# Designing an antibody against a Clostridium DUF3343 protein

The target, a DUF3343 domain-containing protein from Clostridium, or possibly one domain of it: MDKYYILVFNNTHEAMKAESVCKSEKIKPTMMPTPSYITKSCGISLKVDEIQFKNVKELINNEKFTIKSIYLKDKTSYCEVSI

The starting antibody Fv: VH: QVQLTESGPGLVAPSQSLSITCTVSGFSLSDYSVHWVRQPPGKGLEWLVVIESGGSTYYNSALKSRLSISKDNSKSQVFLKMNSLQTDDTAMYYCARLTLETYWGQGTTLTVSS VL: DIELTQSPATLSVTPGDSVSLSCRASQSIYSYLHWYQQKSHESPRLLIKYASTLESGIPSRFSGSGSGTDFTLSINSVETEDFGMYFCQQPYSYPRTFGGGTKLEIK

Predicted complex (target, then binder):
């Protein structure tokens, strides 16, 4: 699918913790540059496949790591999403 | 709109057990953790326990032997039990969702008295 | 367990003063510290999350700083509605813990 989620962070520590937690849960996020239209955030974001997002959402909602925001990329469009 | 509401017995005798229910709306217990926090009159906040979306639980170390937590996702209810109540368990008891956006119940008062 | 030590226990000020409240953790919690306000007969209100992020709807006179073990909540030009209790809380690990609180009261 062309859909995926982008996790955006306030700082590098948040991004590193998120990646570490995801890996310990057998989730393989992909590091990517933060899209240029997102400001006042860490320059590193995590890409999460649509299939894996349910598991990632569970980790965030159980306070295993924190994020600034989440974007859904759908082909040519981006939108911020709430969980 | 997210809401949490505590309900409990109000007054309980020493050595008895407490059972308090947190009823939630506006979100699913299969998606979020719910915490219990208490506050004795005129004192600070004391974290008690959490039940996570998947059912994992973590307890206040000093109270672990007396506490249990469970939930019923289909009824949107979280249940707190505390055994062997003492007068110093008198407090306001809150349930809360403490993730990205925080929500607290209004609290329910428990008085432990003869 | 991570202990949070708040100081001072009580802070007496006149409206218009600027103040700082301290919270110290027994081990590094990085930026994983929240600040709550509690007025009499109310549920706690989140002011600052993750050391320095102002919660939506909180006046800009509140700010947070610090990382590791030493954290500060600052109130620039205290208003009469700011009097009450302030608690720090760590969301770094379980069990979650609160500091003992600082009472902000009118001088």
């Amino acid at each position: 699918m062309d859909k995926y989620y982008i996790l955006v962070f306030n700082n590098t520590h948040e991004a590193m913790k998120a990646e570490s937690v995801c890996k310990s849960e057998k989730i393989k996020p992909t590091m990517m540059p933060t899209p240029s239209y997102i400001t006042k955030s860490c320059g590193i974001s995590l890409k999460v496949d649509e299939i894996q997002f349910k598991n990632v959402k569970e980790l965030i909602n159980n306070e295993k790591f924190t994020i600034k925001s989440i974007y859904l990329k759908d082909k040519t469009s981006y939108c911020e999403v709430s969980i | 709109q997210v809401q949490l509401t505590e309900s409990g017995p109000g007054l309980v005798a020493p050595s008895q057990s407490l059972s308090i229910t947190c009823t939630v709306s506006g979100f699913s217990l299969s998606d979020y953790s719910v915490h219990w926090v208490r506050q004795p009159p005129g004192k600070g906040l004391e974290w008690l326990v959490v039940i996570e979306s998947g059912g994992s639980t973590y307890y206040n170390s000093a109270l672990k032997s007396r506490l249990s937590i469970s939930k019923d996702n289909s009824k949107s209810q979280v249940f707190l039990k505390m055994n062997s109540l003492q007068t110093d368990d008198t407090a306001m008891y809150y349930c809360a969702r403490l993730t990205l956006e925080t929500y607290w119940g209004q609290g329910t008062t428990l008085t432990v008295s003869s | 367990d991570i202990e949070l030590t708040q100081s001072p226990a009580t802070l007496s000020v006149t409206p218009g003063d600027s103040v700082s409240l301290s919270c110290r953790a027994s081990q590094s919690i990085y930026s994983y510290l929240h600040w709550y306000q509690q007025k009499s007969h109310e549920s706690p209100r989140l002011l600052i999350k993750y050391a320095s992020t102002l919660e939506s709807g909180i006046p800009s006179r509140f700010s947070g700083s610090g990382s590791g073990t030493d954290f500060t909540l600052s109130i620039n030009s205290v208003e009469t509605e700011d009097f009450g209790m302030y608690f720090c809380q760590q969301p770094y690990s379980y069990p979650r813990t609160f500091g003992g609180g600082t009472k902000l009261e009118i001088k």

H: and L: mark the antibody's heavy and light chains, and unprefixed residues belong to the target. Numbering is sequential along each chain.

The site includes helical residues H13, E14, K17, E58 and I60 to N62, alongside loop residues such as N10, N11, E63, K64, T66, I67 and I83. Initially, the heavy chain meets E58, I60 to K64 and I83, while the light chain meets H13, K17, E63 and T66. Every structure and binding effect here is a computational prediction, not a measurement.

## H:E101->I

Q: What happens when H:E101->I removes a charge from CDR-H3?

A: Computed binding goes up, and this becomes the best design so far. Neither side chain holds a steady contact with the target, so the contacts do not explain the gain.

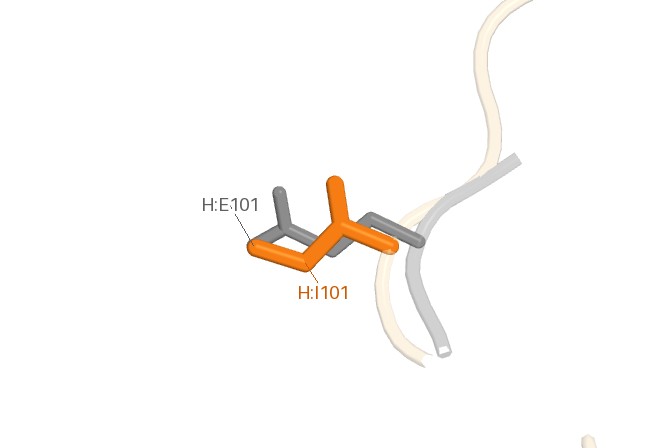
H:E101->I, with no target residue near enough to draw; close-ups show old side chains in gray, new ones in orange and target residues in blue. Each close-up shows one of several predicted models, with close polar atoms joined by dashes; the text follows the consensus of the predictions, so the two can differ.

## H:H35->N

Q: How does H:H35->N, in CDR-H1, compare with that design?

A: Predicted affinity is about the same, so histidine stays. Both side chains hydrogen-bond to E63, suggesting that either donor serves. Nearby, H:S33 trades its bond to N62 for bonds to E63 and the N61 backbone.

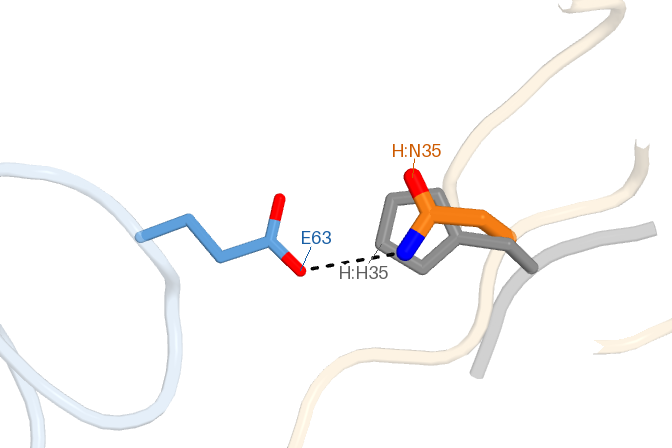
H:H35->N beside target E63.

## H:D31->W

Q: What does a large aromatic, H:D31->W, do in CDR-H1?

A: Computed binding holds level, and the mutation is set aside. Aspartate's backbone hydrogen bond to N61 gives way to tryptophan packing against K54 and E58, apparently an even trade.

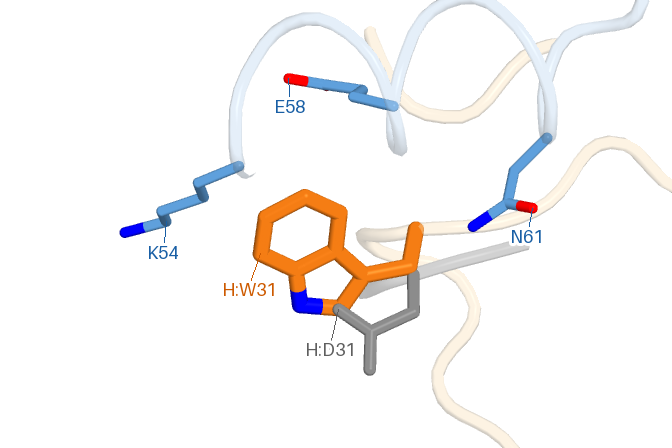
H:D31->W with target K54, E58 and N61.

## H:Y32->S/H:S33->L/H:H35->E

Q: How does CDR-H1 respond to H:Y32->S/H:S33->L/H:H35->E?

A: Predicted affinity is far lower, and all three are discarded. Previously, H:Y32 lay against N61, H:S33 hydrogen-bonded to N62 and H:H35 to E63; the variant cannot be placed reliably. Lost packing, crowding by leucine or repulsion between glutamate and E63 could each contribute.

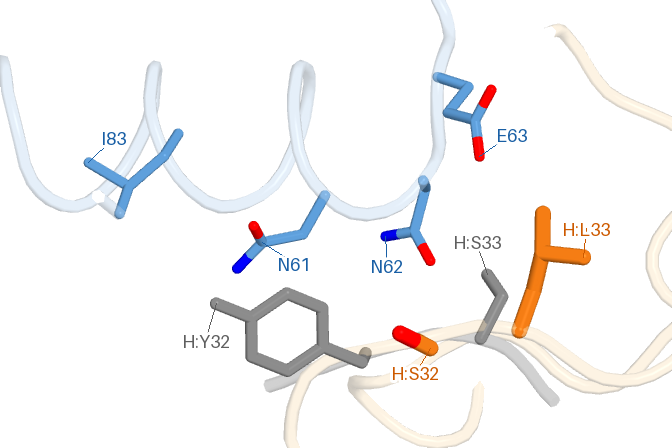
H:Y32->S and H:S33->L with target N61, N62, E63 and I83.

## H:G54->F/H:L98->S/L:Y32->M

Q: What follows from H:G54->F/H:L98->S/L:Y32->M, in CDR-H2, CDR-H3 and CDR-L1?

A: Computed binding goes down sharply, so the best design so far stands. H:G54 only grazed E58, and H:L98 E63, while L:Y32 rested against H13 and T66. With no dependable model of the new complex, no single mutation can be blamed.

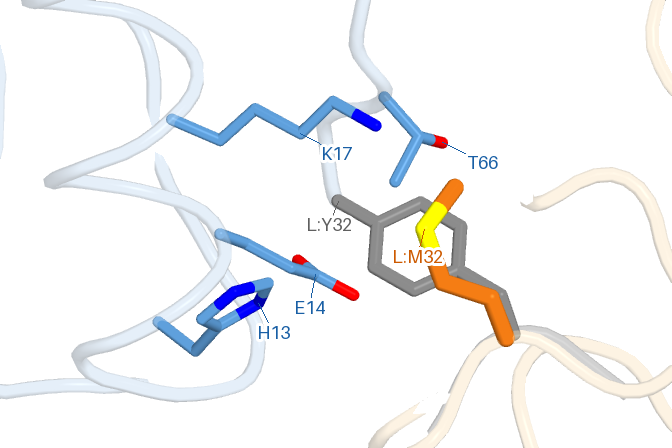
L:Y32->M laid onto the earlier design's pose, with target H13, E14, K17 and T66.

## H:S33->G/H:T99->S

Q: What if H:S33->G/H:T99->S trims side chains in CDR-H1 and CDR-H3?

A: The pair is predicted to boost binding and is carried forward. Glycine hydrogen-bonds to N62 through its backbone, replacing serine's bond. H:S99 packs against N61 as threonine did, and adds hydrogen bonds to the I60 and N61 backbone. E63 exchanges H:H35 for L:H34 and L:Y50 as hydrogen-bond partners. Smaller residues may let the loops settle closer, though the credit cannot be divided.

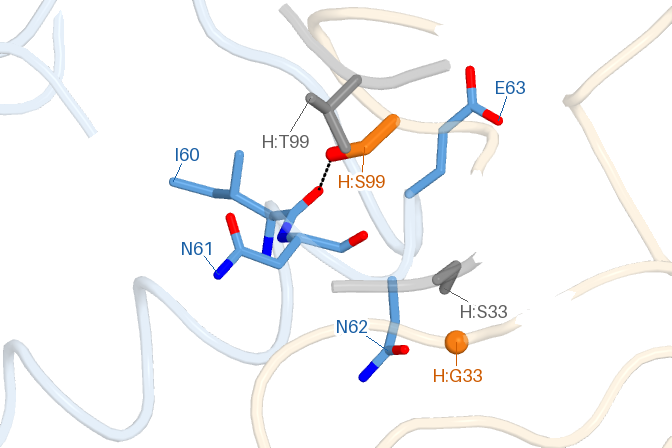
H:T99->S and H:S33->G with target I60, N61, N62 and E63.

## L:R96->Y

Q: What is the effect of L:R96->Y in CDR-L3?

A: Predicted affinity is much lower, and arginine is retained. It hydrogen-bonded to the E63 backbone, and in the starting design also formed a salt bridge with E63. The tyrosine variant finds no convincing placement. This lone mutation suggests that the acidic spot favors a flexible, positive donor over a neutral ring.

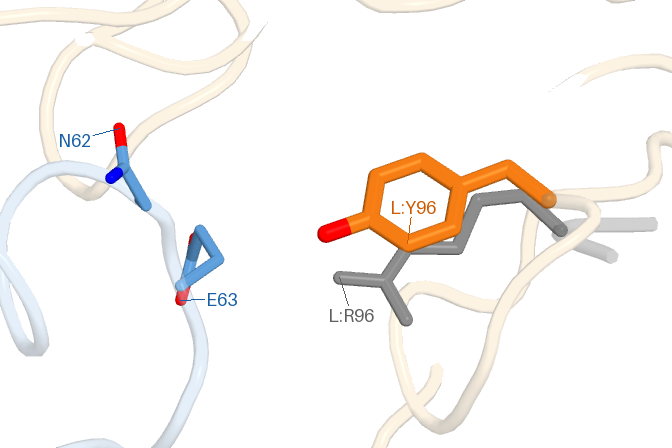
L:R96->Y with target N62 and E63.

## H:E52->H/H:L100->T

Q: Where does H:E52->H/H:L100->T, in CDR-H2 and CDR-H3, take the design?

A: Computed binding goes down steeply, and neither mutation is kept. H:E52 packed against N62 and K64 and formed a salt bridge with K64, while H:L100 covered I60 and I83. The new arrangement is uncertain, but losing either the charge pair or the hydrophobic cover might matter.

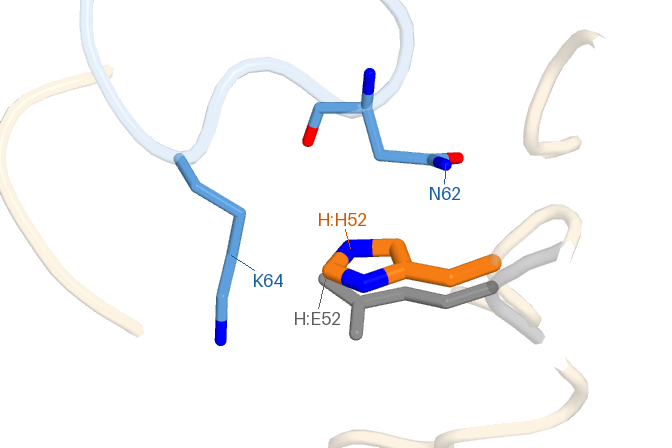
H:E52->H with target N62 and K64.

## H:S53->T/L:S31->E/L:Y50->M

Q: How does H:S53->T/L:S31->E/L:Y50->M fare across CDR-H2, CDR-L1 and CDR-L2?

A: It is predicted to diminish binding greatly and is dropped. H:S53 hydrogen-bonded to E58 and N62, L:S31 brushed N11 and E14, and L:Y50 bonded to E63 while packing against it and T66. No trustworthy pose emerges. Glutamate near E14 may be repelled, but this step cannot isolate that effect.

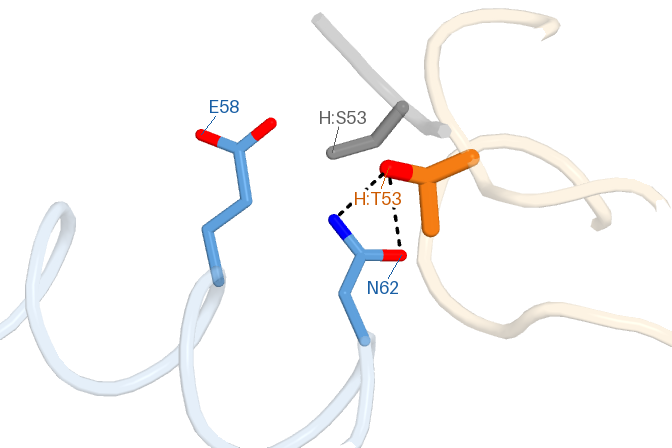
H:S53->T with target E58 and N62.

## H:L98->W

Q: What comes of enlarging a CDR-H3 residue with H:L98->W?

A: Predicted affinity is higher, making this the best design so far. Leucine skimmed N61 and E63; tryptophan skims these and N62. Elsewhere, H:L100 gains packing against I67, and L:Y50 stops packing against E63. With so little direct contact, the ring may act by reshaping its loop.

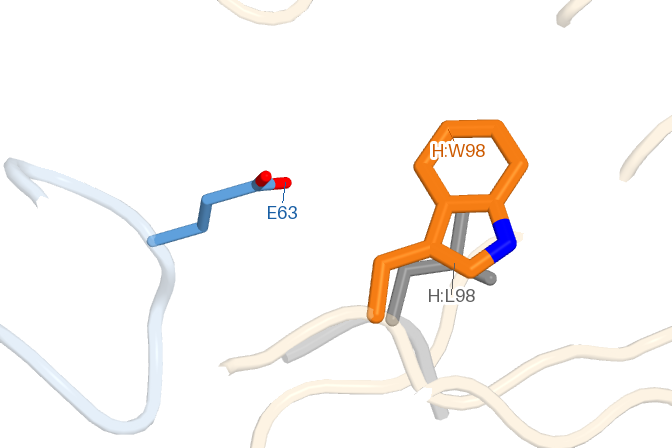
H:L98->W beside target E63.

## H:E52->Q

Q: What happens when H:E52->Q swaps an acid for its amide in CDR-H2?

A: Computed binding goes down a long way, so glutamate stays. Glutamine still lies against N62 and hydrogen-bonds to its backbone, but the K64 salt bridge disappears, as does the bond from H:Y58 to K64. Other hydrogen bonds rearrange. In this design, holding K64 appears to matter considerably.

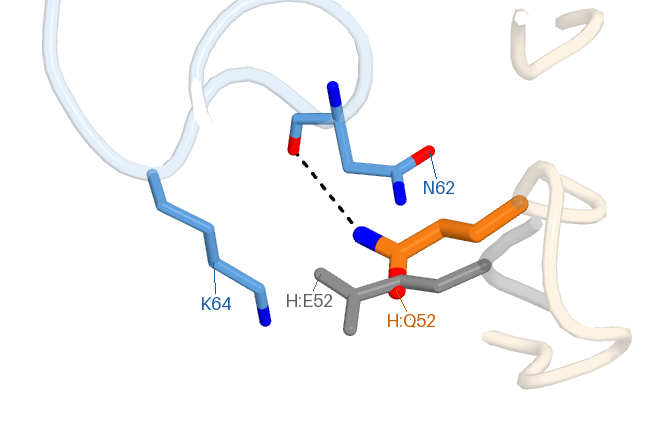
H:E52->Q with target N62 and K64.

## H:S99->H/L:Y30->H/L:Y94->K

Q: What does H:S99->H/L:Y30->H/L:Y94->K do in CDR-H3, CDR-L1 and CDR-L3?

A: Predicted affinity is far lower, and the set is abandoned. H:S99 bonded to the I60 and N61 backbone, L:Y30 leaned on H13, and L:Y94 lightly touched N62 and K64. The variant has no reliable pose. Histidine might crowd serine's space, or lysine might repel K64; the cause remains unresolved.

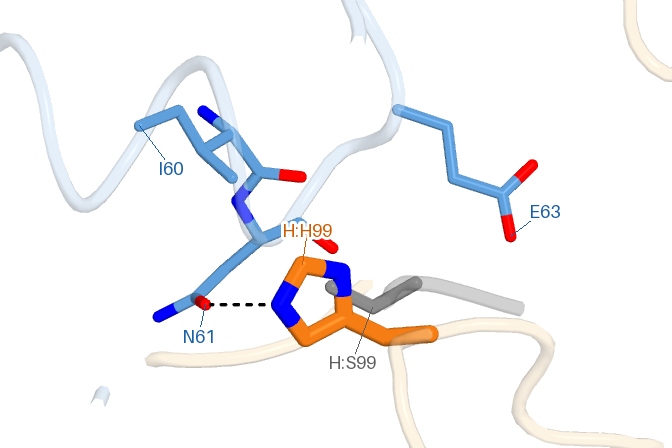
H:S99->H with target I60, N61 and E63.

## H:S53->T/H:G54->R/L:Y50->S

Q: What results from H:S53->T/H:G54->R/L:Y50->S, in CDR-H2 and CDR-L2?

A: Computed binding goes up, and all three carry forward. Threonine preserves serine's hydrogen bonds to E58 and N62 and adds packing against both. Arginine packs against E58 and forms a salt bridge where glycine hardly reached. L:S50 gives up tyrosine's contacts with E63 and T66, bonding instead to N10 and E14. H:W98 now rests against E63.

No mutation earns sole credit. However, H:S53->T also appeared with L:S31->E/L:Y50->M, so that earlier loss probably reflected its companions or the surrounding design.

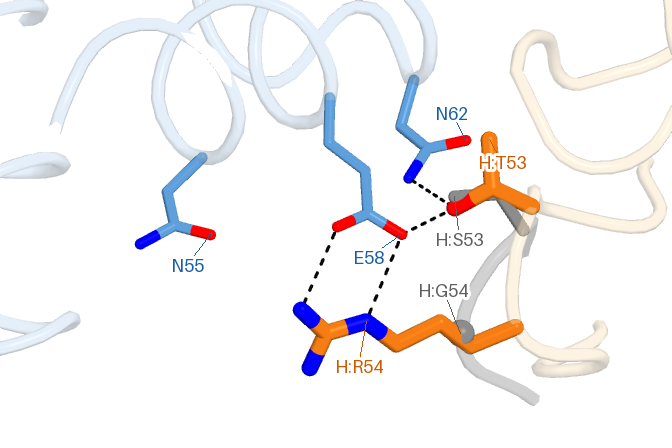
H:S53->T and H:G54->R with target N55, E58 and N62.

## H:G33->A/L:S31->Q/L:Y32->F

Q: How do CDR-H1 and CDR-L1 take H:G33->A/L:S31->Q/L:Y32->F?

A: The combination is predicted to boost binding and becomes the best design so far. Alanine retains the backbone-to-backbone bond that glycine now makes with N61. Where serine hydrogen-bonded to N11, the longer glutamine packs against it and bonds to H13. Phenylalanine loses tyrosine's bond to the H13 backbone but packs against H13 as well as E14 and K17. Together, they may fit this helix more closely.

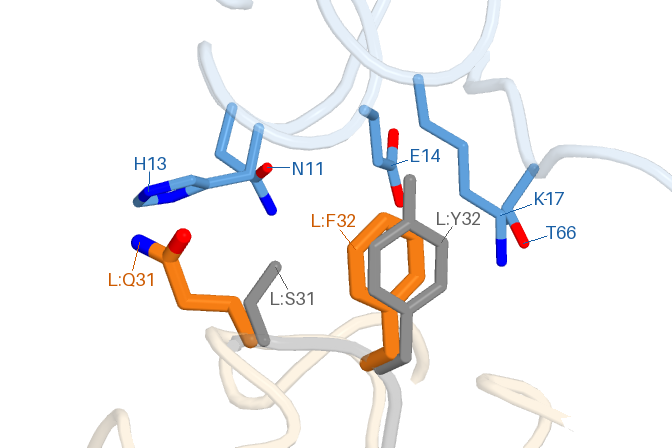
L:Y32->F and L:S31->Q with target N11, H13, E14, K17 and T66.

## H:E52->Q/L:F32->Q/L:Y92->Q

Q: What about glutamines in CDR-H2, CDR-L1 and CDR-L3, through H:E52->Q/L:F32->Q/L:Y92->Q?

A: Predicted affinity is essentially unchanged, and none is adopted. H:Q52 again trades the K64 salt bridge for a bond to the N62 backbone. L:Q32 replaces aromatic packing with hydrogen bonds to E14 and T66, while L:Q92 loses tyrosine's backbone bond to K17.

Since H:E52->Q was so costly alone, its effect seems to depend on context. The new light-chain bonds, or the mutations adopted in between, may compensate.

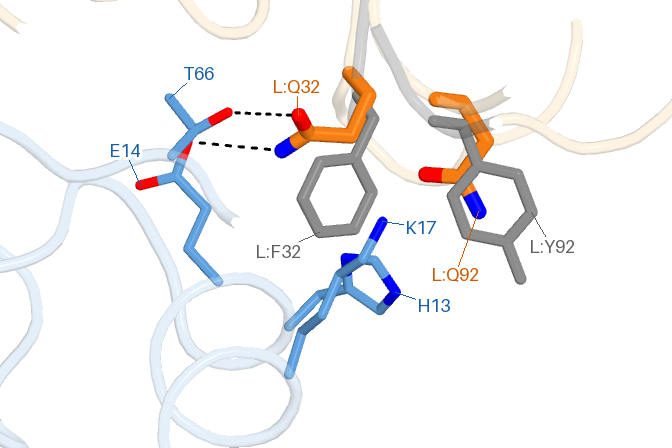
L:F32->Q and L:Y92->Q with target H13, E14, K17 and T66.

## The resulting design

The best design overall carries H:S33->A/H:S53->T/H:G54->R/H:L98->W/H:T99->S/H:E101->I and L:S31->Q/L:Y32->F/L:Y50->S. Its predicted affinity is far higher than the starting antibody's, and its interface is confidently modelled.

Its sequence: VH: QVQLTESGPGLVAPSQSLSITCTVSGFSLSDYAVHWVRQPPGKGLEWLVVIETRGSTYYNSALKSRLSISKDNSKSQVFLKMNSLQTDDTAMYYCARWSLITYWGQGTTLTVSS VL: DIELTQSPATLSVTPGDSVSLSCRASQSIYQFLHWYQQKSHESPRLLIKSASTLESGIPSRFSGSGSGTDFTLSINSVETEDFGMYFCQQPYSYPRTFGGGTKLEIK

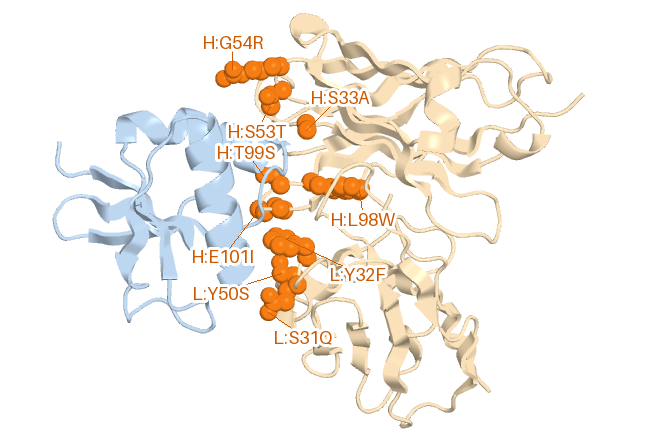
The whole final complex, with the target pale blue, the antibody pale orange and side chains that differ from the start as orange spheres.

## What this target wants

The predictions favor complementary charges around E58 to K64: L:R96 for E63, H:E52 for K64 and H:R54 for E58. Single mutations support the first two, although losing H:E52 was tolerated in one combination; H:R54 arrived with companions.

Against N61 and N62, they favor compact residues that hydrogen-bond by backbone or hydroxyl: H:A33, H:T53 and H:S99. Larger side chains suit the neighboring positions, with H:Y32 on N61, H:W98 on E63 and hydrophobic H:L100 on I67 and I83. Isoleucine is preferred to glutamate at H:101, for reasons the contacts do not reveal.

From N10 to K17, the predictions favor neutral polar partners, L:Q31 and L:S50, beside the rings of L:Y30 and L:F32, though glutamine at L:32 was tolerated in combination.

They argue against replacing L:R96 with tyrosine or neutralizing H:E52 alone. More tentatively, because the evidence comes from combined mutations, they discourage bulk at H:33 and H:99 and like charges facing E14, E63 or K64.